# Tuning a nanobody against a bacterial HigB toxin

The starting design was a 120-residue nanobody that rested all three of its binding loops on a mostly helical face of its target, a HigB family toxin from a bacterial type II toxin-antitoxin system.

Target sequence: MRVISKRPLRDFWQRHPEARPALEDWFRKASAVQAHSFAQLRETFGSADYVDGFTLFDVGGNRYRIAAVVHYDGQRLYVRQVMTHAEYDRNHWRRA

Starting design: QVQLQESGGGLVQAGGSLRLSCAASGSDSIILLIGWYRQAPGKEREFVAGIILGVTTKYADSVKGRFTISRDNDTVYLQMNSLKPEDTAVYYCAALAVDLDTDDGPYWYWGQGTQVTVSS

Computed backbone of the complex, before any changes:
């Protein structure tokens, strides 16, 4: 899928440099995946969840989360927010 | 932007070995694929070997069993054994990468090339 945009990833690992390897790995997998449904997406991202129109990815084990909107017809993945576990628990990502 | 610098080319007798190196550098890019292409005079550039990061390695049929691609951090190597005169070419390091500053791409980035000459 085409990942749009890469800026949330870069901005996050500039604040959290230890996250960069895990986020780059996620980006490579997301860029290579050819999923046409959430069920197919979970074949690559086994711990992905779907909540309130967002697809949530676990990155670096349980250390980081990515909230995205996936357009399967267009093969596009829109990154909304990259978060620590603590930031995710505060639910601010739903208001974006 | 990815910058690629090849080294290790030269003149070698048929049946000999060479090891090519490619130093990859660049700010704000994610490499998806990195590998080697070659171009003999008057011919089209052809794939030799590549690493699809986090996935697998690939080889052209003409080099399988003789060439080995490997990676150590930001350096990619091509070990070339049992060299033949038809392996004579300019060898280019190439990377498929996305720039973090744009939504465009991915793009191909190329090194300047290193000459490999195999004499009979």
């Amino acid at each position: 899928m085409r990942v749009i945009s890469k800026r949330p990833l870069r901005d996050f690992w500039q604040r959290h440099p230890e996250a960069r390897p895990a986020l780059e790995d996620w980006f490579r997998k997301a860029s290579a995946v050819q999923a046409h449904s959430f069920a197919q997406l979970r074949e690559t991202f086994g711990s992905a969840d779907y909540v309130d129109g967002f697809t949530l990815f676990d990155v670096g084990g349980n250390r980081y989360r990515i909230a995205a909107v996936v357009h399967y017809d267009g093969q596009r993945l829109y990154v909304r927010q990259v978060m620590t576990h603590a930031e995710y628990d505060r639910n601010h990502w739903r208001r974006a | 932007q990815v910058q690629l610098q090849e080294s290790g080319g030269g003149l070698v007798q048929a049946g000999g070995s060479l090891r090519l190196s490619c130093a990859a550098s660049g700010s704000d890019s994610i490499i998806l694929l990195i590998g080697w292409y070659r171009q003999a005079p008057g011919k089209e550039r052809e794939f030799v070997a590549g690493i699809i990061l986090g996935v697998t390695t690939k080889y052209a049929d003409s080099v399988k069993g003789r060439f080995t691609i490997s990676r150590d951090n930001d350096t990619v190597y091509l070990q070339m054994n049992s060299l033949k005169p038809e392996d004579t070419a300019v060898y280019y390091c190439a990377a498929l990468a996305v720039d973090l500053d744009t939504d465009d791409g991915p793009y191909w980035y190329w090194g300047q090339g290193t000459q490999v000459t195999v004499s009979s």

In the binder's CDR1 loop, Ile30 lay against the target's Trp13, Glu24, Phe27 and Arg28, Ile31 made a backbone hydrogen bond to Arg28, and Leu32 touched Phe27. Leu53 in CDR2 leaned on target Arg28. In CDR3, Val98 met target Lys6 and Phe27, Leu100 met Lys6 and Trp13, and Asp101 formed a salt bridge with Arg10. Binder Thr102 and Asp103 added backbone hydrogen bonds to target Lys6 and Arg2, respectively.

All structures and outcomes here were computed, so they are informed guesses rather than measurements. Numbering is sequential along each chain and follows no antibody scheme. Each candidate was made by changing the best binder so far, called the reference, and was compared with it.

## Candidate 1: p.Asp104Tyr

Asp104 in CDR3 only grazed target Arg2 and Lys6. It was through p.Asp104Tyr that the binder was modified, and its predicted affinity held steady. The tyrosine found no lasting contact, suggesting that this position contributed little. The change was not kept.

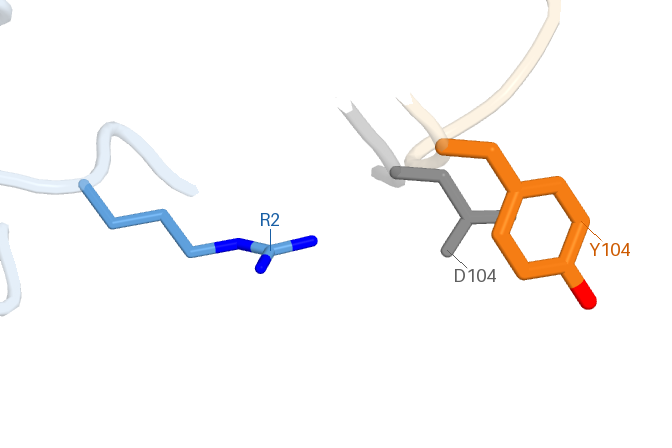
Close-up of p.Asp104Tyr with target Arg2, showing the old side chain in gray, the new one in orange and the target in blue. Here and below, any dashes link polar atoms that lie close in one sampled model; only those that persist from model to model count as bonds in the text.

## Candidate 2: p.Leu32Phe

Leu32 in CDR1 rested on target Phe27. Swapping in p.Leu32Phe left the nanobody a stronger predicted binder. The new ring reached target Phe27, Arg28 and Ser31, although binder Val98 lost touch with Lys6. A broader, aromatic side chain probably covered this stretch of helix better. This became the reference.

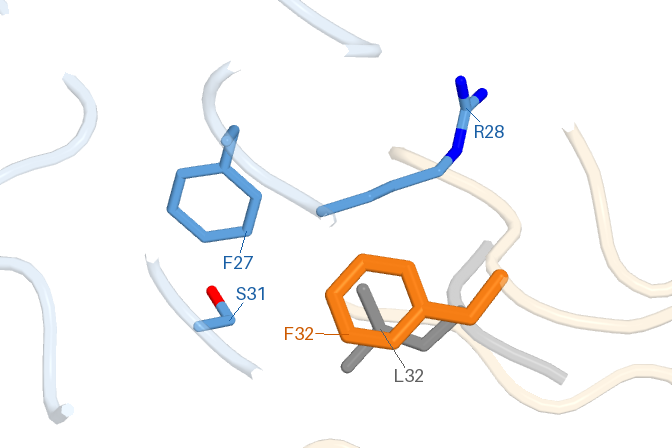
The p.Leu32Phe change beside target Phe27, Arg28 and Ser31.

## Candidate 3: p.Phe32Leu and p.Leu53Gly

Binder Phe32 covered target Phe27, Arg28 and Ser31, while Leu53 lay on Arg28. For p.Phe32Leu with p.Leu53Gly, the computed call was much weaker binding. The binder could no longer be placed reliably. Both changes removed nonpolar bulk near Arg28, a plausible cause, though this candidate could not separate their effects. The reference stood.

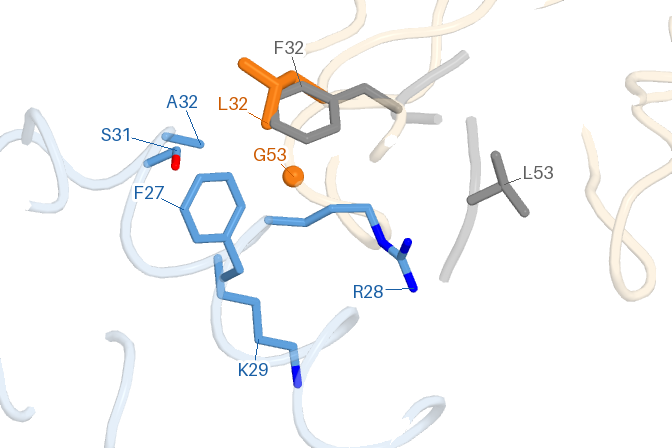
The p.Phe32Leu and p.Leu53Gly changes with target Phe27, Arg28, Lys29, Ser31 and Ala32.

## Candidate 4: p.Gly54Met

Gly54 in CDR2 had no consistent contact with the target. With the binder modified through p.Gly54Met, modelled affinity stayed about level. Methionine settled against target Arg28, and binder Leu53 reached target Ala32. The added contacts brought no evident benefit, so glycine stayed.

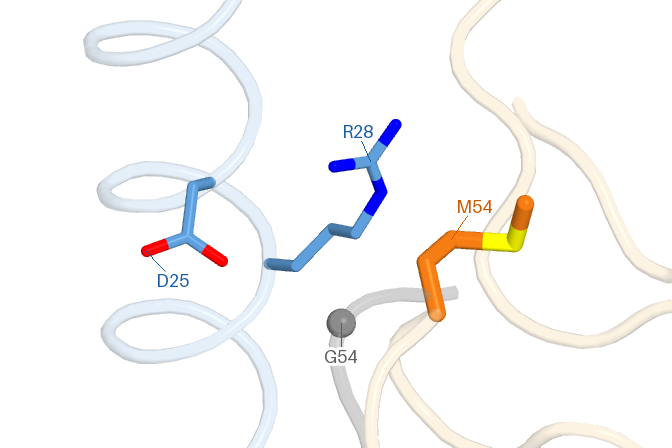
The p.Gly54Met change near target Asp25 and Arg28.

## Candidate 5: p.Ile31Tyr

Ile31 in CDR1 held target Arg28 through a backbone hydrogen bond. Introducing p.Ile31Tyr gave a nanobody expected to bind more strongly. Tyrosine kept that bond. Elsewhere, binder Asp28 gained a salt bridge with target Arg20, Val98 regained target Lys6, and Thr102 lost its bond to that lysine. Since tyrosine added no contact of its own, it may have acted indirectly by shifting the loop. This became the reference.

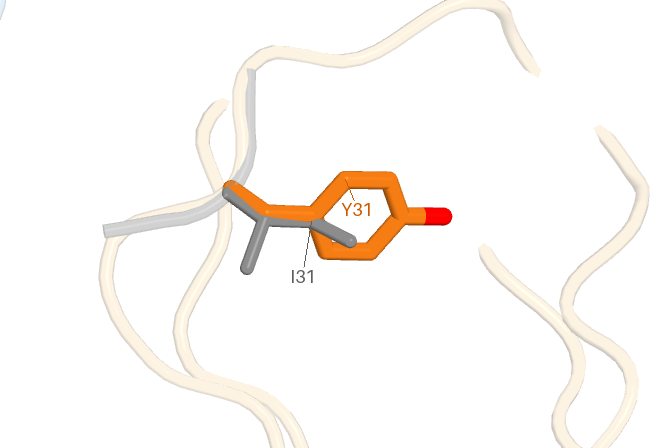
The p.Ile31Tyr change, with no target residue near enough to draw.

## Candidate 6: p.Leu53Pro and p.Gly54Ala

In CDR2, Leu53 leaned on target Arg28 and Gly54 had no regular partner. For p.Leu53Pro with p.Gly54Ala, the prediction was weaker binding. Proline still met Arg28, and alanine brushed target Asp25 and Arg28. Both changes restrict the backbone, so either might have strained the loop. Neither was kept.

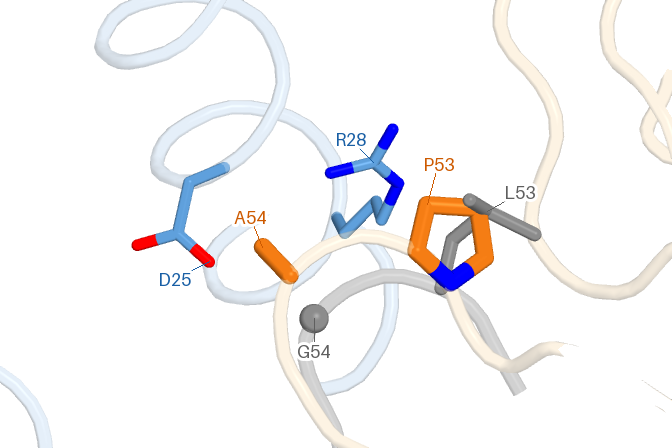
The p.Leu53Pro and p.Gly54Ala changes beside target Asp25 and Arg28.

## Candidate 7: p.Leu53Phe

Binder Leu53 again started against target Arg28. It was through p.Leu53Phe that the loop was altered, and computed affinity hardly moved. The ring lay on the same arginine, which seemed equally suited to either nonpolar partner. Leucine was retained.

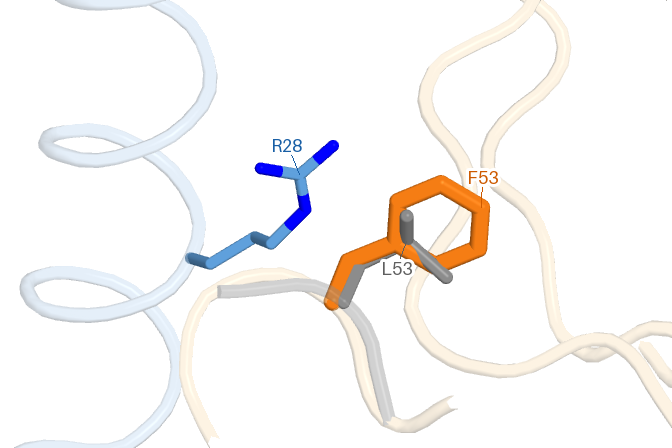
The p.Leu53Phe change next to target Arg28.

## Candidate 8: p.Val98Ala and p.Asp99Ser

In CDR3, Val98 touched target Lys6 and Phe27, while Asp99 had no stable contact. Swapping in p.Val98Ala and p.Asp99Ser produced a stronger binder in the prediction. Alanine kept both of valine's partners, serine skimmed Lys6, and binder Thr102 recovered its backbone bond to Lys6. Salt bridges from binder Asp101 to target Arg10 and from binder Asp103 to target Lys6 disappeared.

Smaller side chains may have let the loop settle more comfortably, but neither change could be credited alone. Both were carried into the new reference.

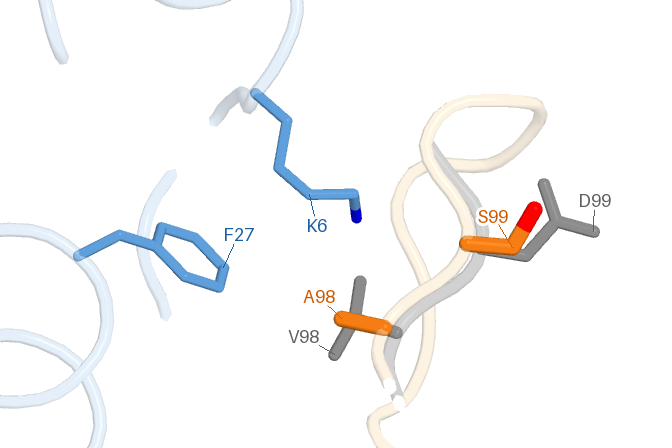
The p.Val98Ala and p.Asp99Ser changes with target Lys6 and Phe27.

## Candidate 9: p.Asp103Val

Asp103 in CDR3 now made only light contact with target Arg2, Ser5 and Lys6. The computed call for p.Asp103Val was far weaker binding, and it was discarded. No dependable pose emerged. Valine removed a negative charge near the target's arginine and lysine, where attraction may have mattered even without close contact.

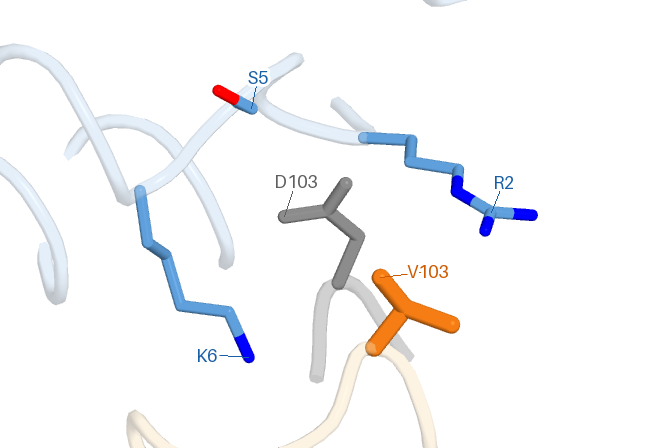
The p.Asp103Val change near target Arg2, Ser5 and Lys6.

## Candidate 10: p.Asp103Ala

The same aspartate, at the edge of target Arg2, Ser5 and Lys6, was next modified through p.Asp103Ala, and predicted affinity fell sharply. The binder's placement was again uncertain. Because small alanine also fared badly, lost charge seemed a likelier cause than valine's branched shape. Aspartate stayed.

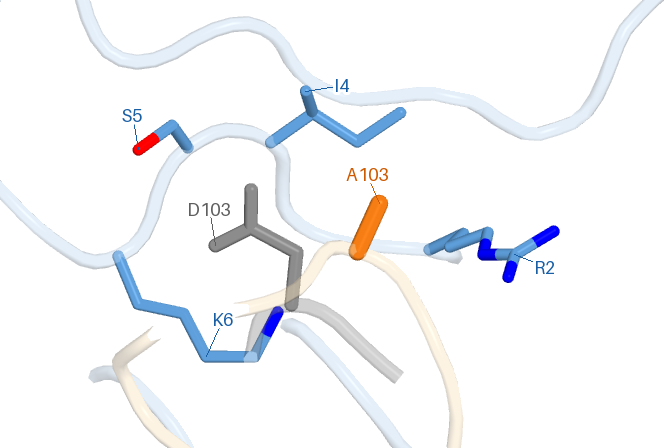
The p.Asp103Ala change with target Arg2, Ile4, Ser5 and Lys6.

## Candidate 11: p.Phe32Leu

Binder Phe32 spanned target Phe27, Arg28 and Ser31. Swapping in p.Phe32Leu alone left a weaker modelled binder. Leucine held only Ser31, and binder Ile30 traded target Trp13 for Arg28. New contacts from binder Leu53 to target Ala32 and from binder Asp103 to target Ser5 did not compensate. This supported the idea that the ring's reach mattered, and Phe32 remained.

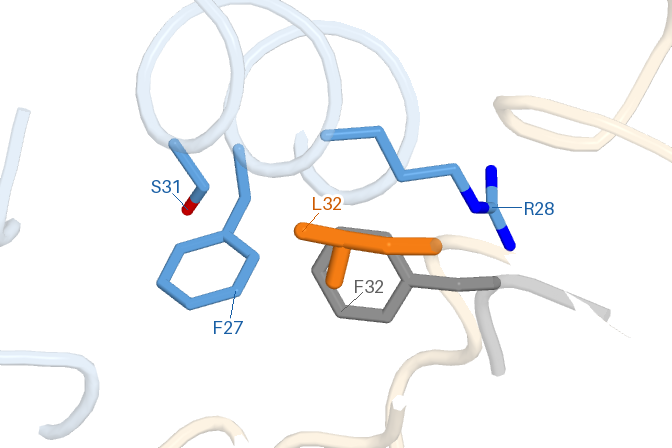
The p.Phe32Leu change beside target Phe27, Arg28 and Ser31.

## Candidate 12: p.Leu53Phe and p.Asp103Glu

Binder Leu53 sat on target Arg28, and Asp103 grazed target Arg2, Ser5 and Lys6. For p.Leu53Phe with p.Asp103Glu, predicted binding was essentially unchanged. Phenylalanine kept the Arg28 contact, and glutamate lay against Ser5. Each preserved the old residue's character, nonpolar or acidic, which probably explained the tie. The reference stood.

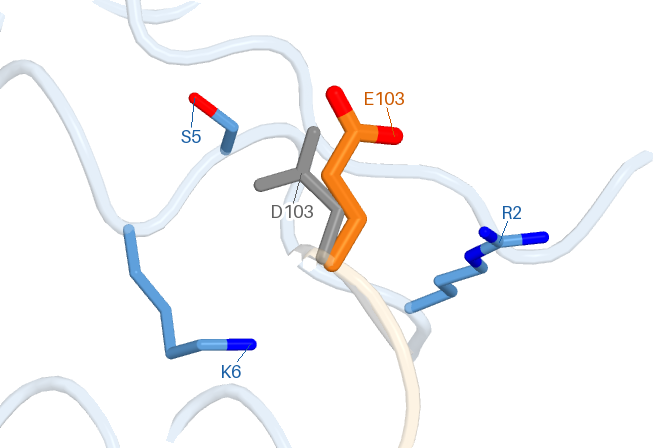
The p.Asp103Glu change of this pair, with target Arg2, Ser5 and Lys6.

## Candidate 13: p.Asp103Glu

Binder Asp103, with its loose contacts to target Arg2, Ser5 and Lys6, was then altered through p.Asp103Glu alone, and expected affinity held steady. Glutamate again met Ser5. Binder Asp101 regained its salt bridge with target Arg10, while Ala98 lost target Phe27. Set beside valine and alanine, this suggested that charge mattered more here than length. The change was not adopted.

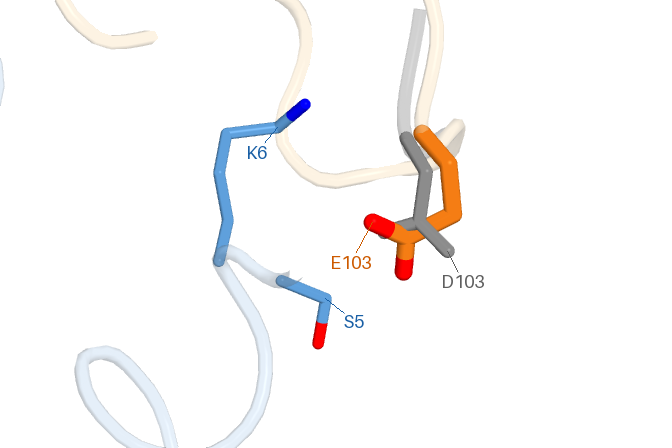
The p.Asp103Glu change near target Ser5 and Lys6.

## Candidate 14: p.Leu100Met

Leu100 in CDR3 nestled among target Lys6, Arg10 and Trp13, with a backbone hydrogen bond to Arg10. Swapping in p.Leu100Met left a predicted binder of about equal strength. Methionine reproduced all these contacts, probably because it too is nonpolar and similar in size. The reference kept leucine.

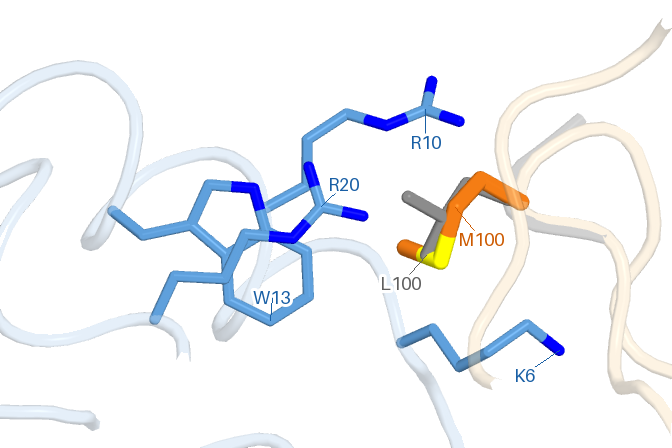
The p.Leu100Met change among target Lys6, Arg10, Trp13 and Arg20.

## Candidate 15: p.Gly54Phe

In this reference, binder Gly54 lightly touched target Asp25 and Arg28. The modelled call for p.Gly54Phe was much weaker binding, and it was dropped. The ring did lie against Arg28, so the contacts alone did not explain the loss. A rigid ring may have been harder to accommodate than flexible methionine, although methionine was tried on an earlier reference.

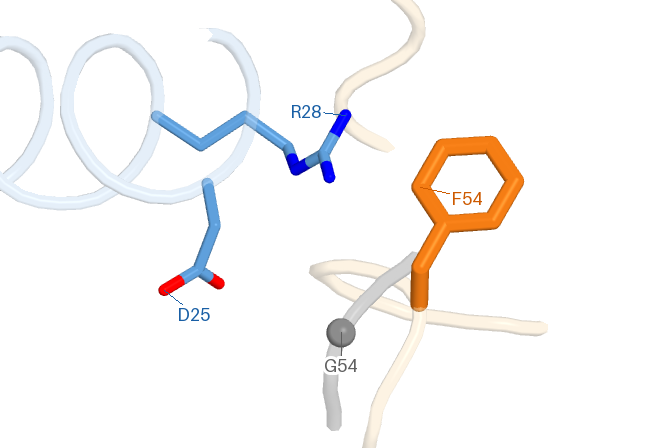
The p.Gly54Phe change beside target Asp25 and Arg28.

## Candidate 16: p.Asp28Leu

The binder's Asp28, in CDR1, formed a salt bridge with target Arg20. It was through p.Asp28Leu that this acid was replaced, and computed affinity dropped steeply. No trustworthy pose remained. Leucine is close to aspartate in size but cannot pair with arginine's charge, so the bridge was probably an important anchor. Aspartate was retained.

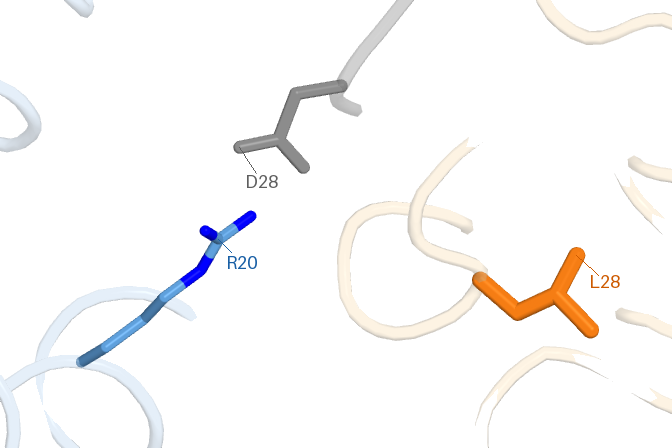
The p.Asp28Leu variant laid onto the earlier design's pose, with target Arg20.

## Candidate 17: p.Gly54Lys

Binder Gly54 lay just within reach of target Asp25 and Arg28. Putting in p.Gly54Lys left a far weaker predicted binder. Lysine brought a positive charge close to Arg28, making repulsion a likely cause. Binder Ile30 also traded target Trp13 for Arg28, while binder Asp103 gained contact with target Ser5 and a backbone bond to Lys6. The change was rejected.

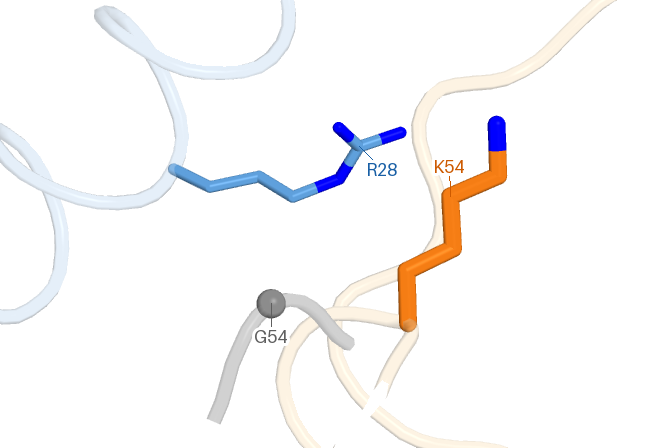
The p.Gly54Lys change near target Arg28, with the old binder laid onto the new pose.

## Candidate 18: p.Ser29Tyr

Ser29 in CDR1 skimmed target Arg20 and Glu24. For p.Ser29Tyr, the prediction was greatly weakened binding. Tyrosine touched the same residues just as lightly, but binder Asp28 lost its salt bridge with Arg20, and Ala98 left target Lys6 and Phe27.

Binder Ser27 and Asp103 gained backbone bonds to target Arg20 and Arg2, respectively, and Asp101 paired with target Arg10. The bulky ring may have shifted the binder into a less favorable arrangement despite these gains. Serine stayed.

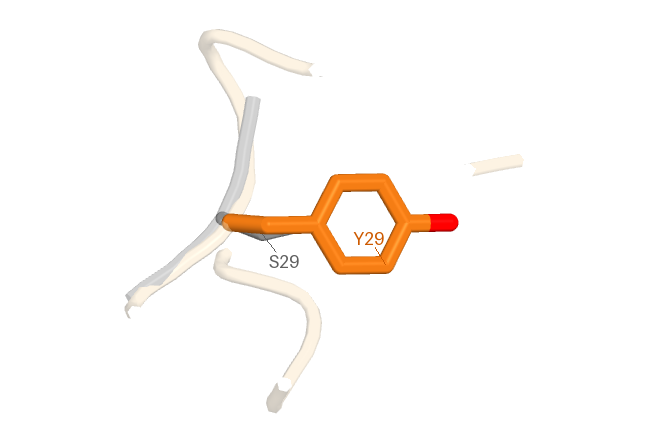
The p.Ser29Tyr change, with no target residue close enough to show.

## Candidate 19: p.Leu100Gln

Binder Leu100 sat against target Lys6, Arg10 and Trp13 and made a backbone bond to Arg10. Once the binder was modified through p.Leu100Gln, its predicted affinity fell heavily. Its position on the target became uncertain. Unlike leucine or methionine, polar glutamine was probably a poor match for the tryptophan ring and the hydrocarbon stems of lysine and arginine. The reference stood.

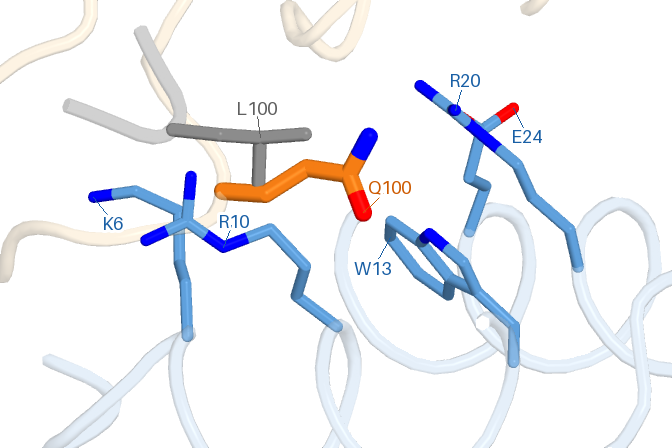
The p.Leu100Gln variant laid onto the earlier design's pose, with target Lys6, Arg10, Trp13, Arg20 and Glu24.

## The resulting design

The best design was candidate 8, carrying p.Ile31Tyr, p.Leu32Phe, p.Val98Ala and p.Asp99Ser. It was predicted to bind far better than the starting design, with moderate confidence in the modelled interface.

Final sequence: QVQLQESGGGLVQAGGSLRLSCAASGSDSIYFLIGWYRQAPGKEREFVAGIILGVTTKYADSVKGRFTISRDNDTVYLQMNSLKPEDTAVYYCAALAASLDTDDGPYWYWGQGTQVTVSS

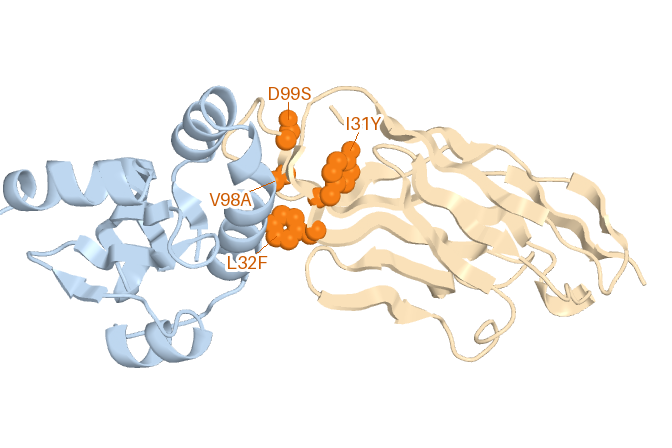
The whole final complex, with the target pale blue, the binder pale orange and the side chains that differ from the start as orange spheres.

## What this target wants from a binder

The predictions favored a nonpolar core over target Trp13 and Phe27, carried by binder Ile30, an aromatic Phe32, and leucine or methionine at 100. Leucine or phenylalanine at 53 covered target Arg28. Binder Tyr31 and Thr102 supplied backbone hydrogen bonds, with tyrosine preferred over isoleucine at 31, and the small Ala98 and Ser99 were favored as a pair.

Around that core, the predictions favored acids facing the target's positive charges: binder Asp28 opposite Arg20, and aspartate or glutamate at 103 near Arg2 and Lys6. They argued against nonpolar replacements for those acids, glutamine at 100 and tyrosine at 29. At binder position 54, beside target Arg28, nothing tried improved on glycine, and the side chains to avoid were bulky phenylalanine and positively charged lysine.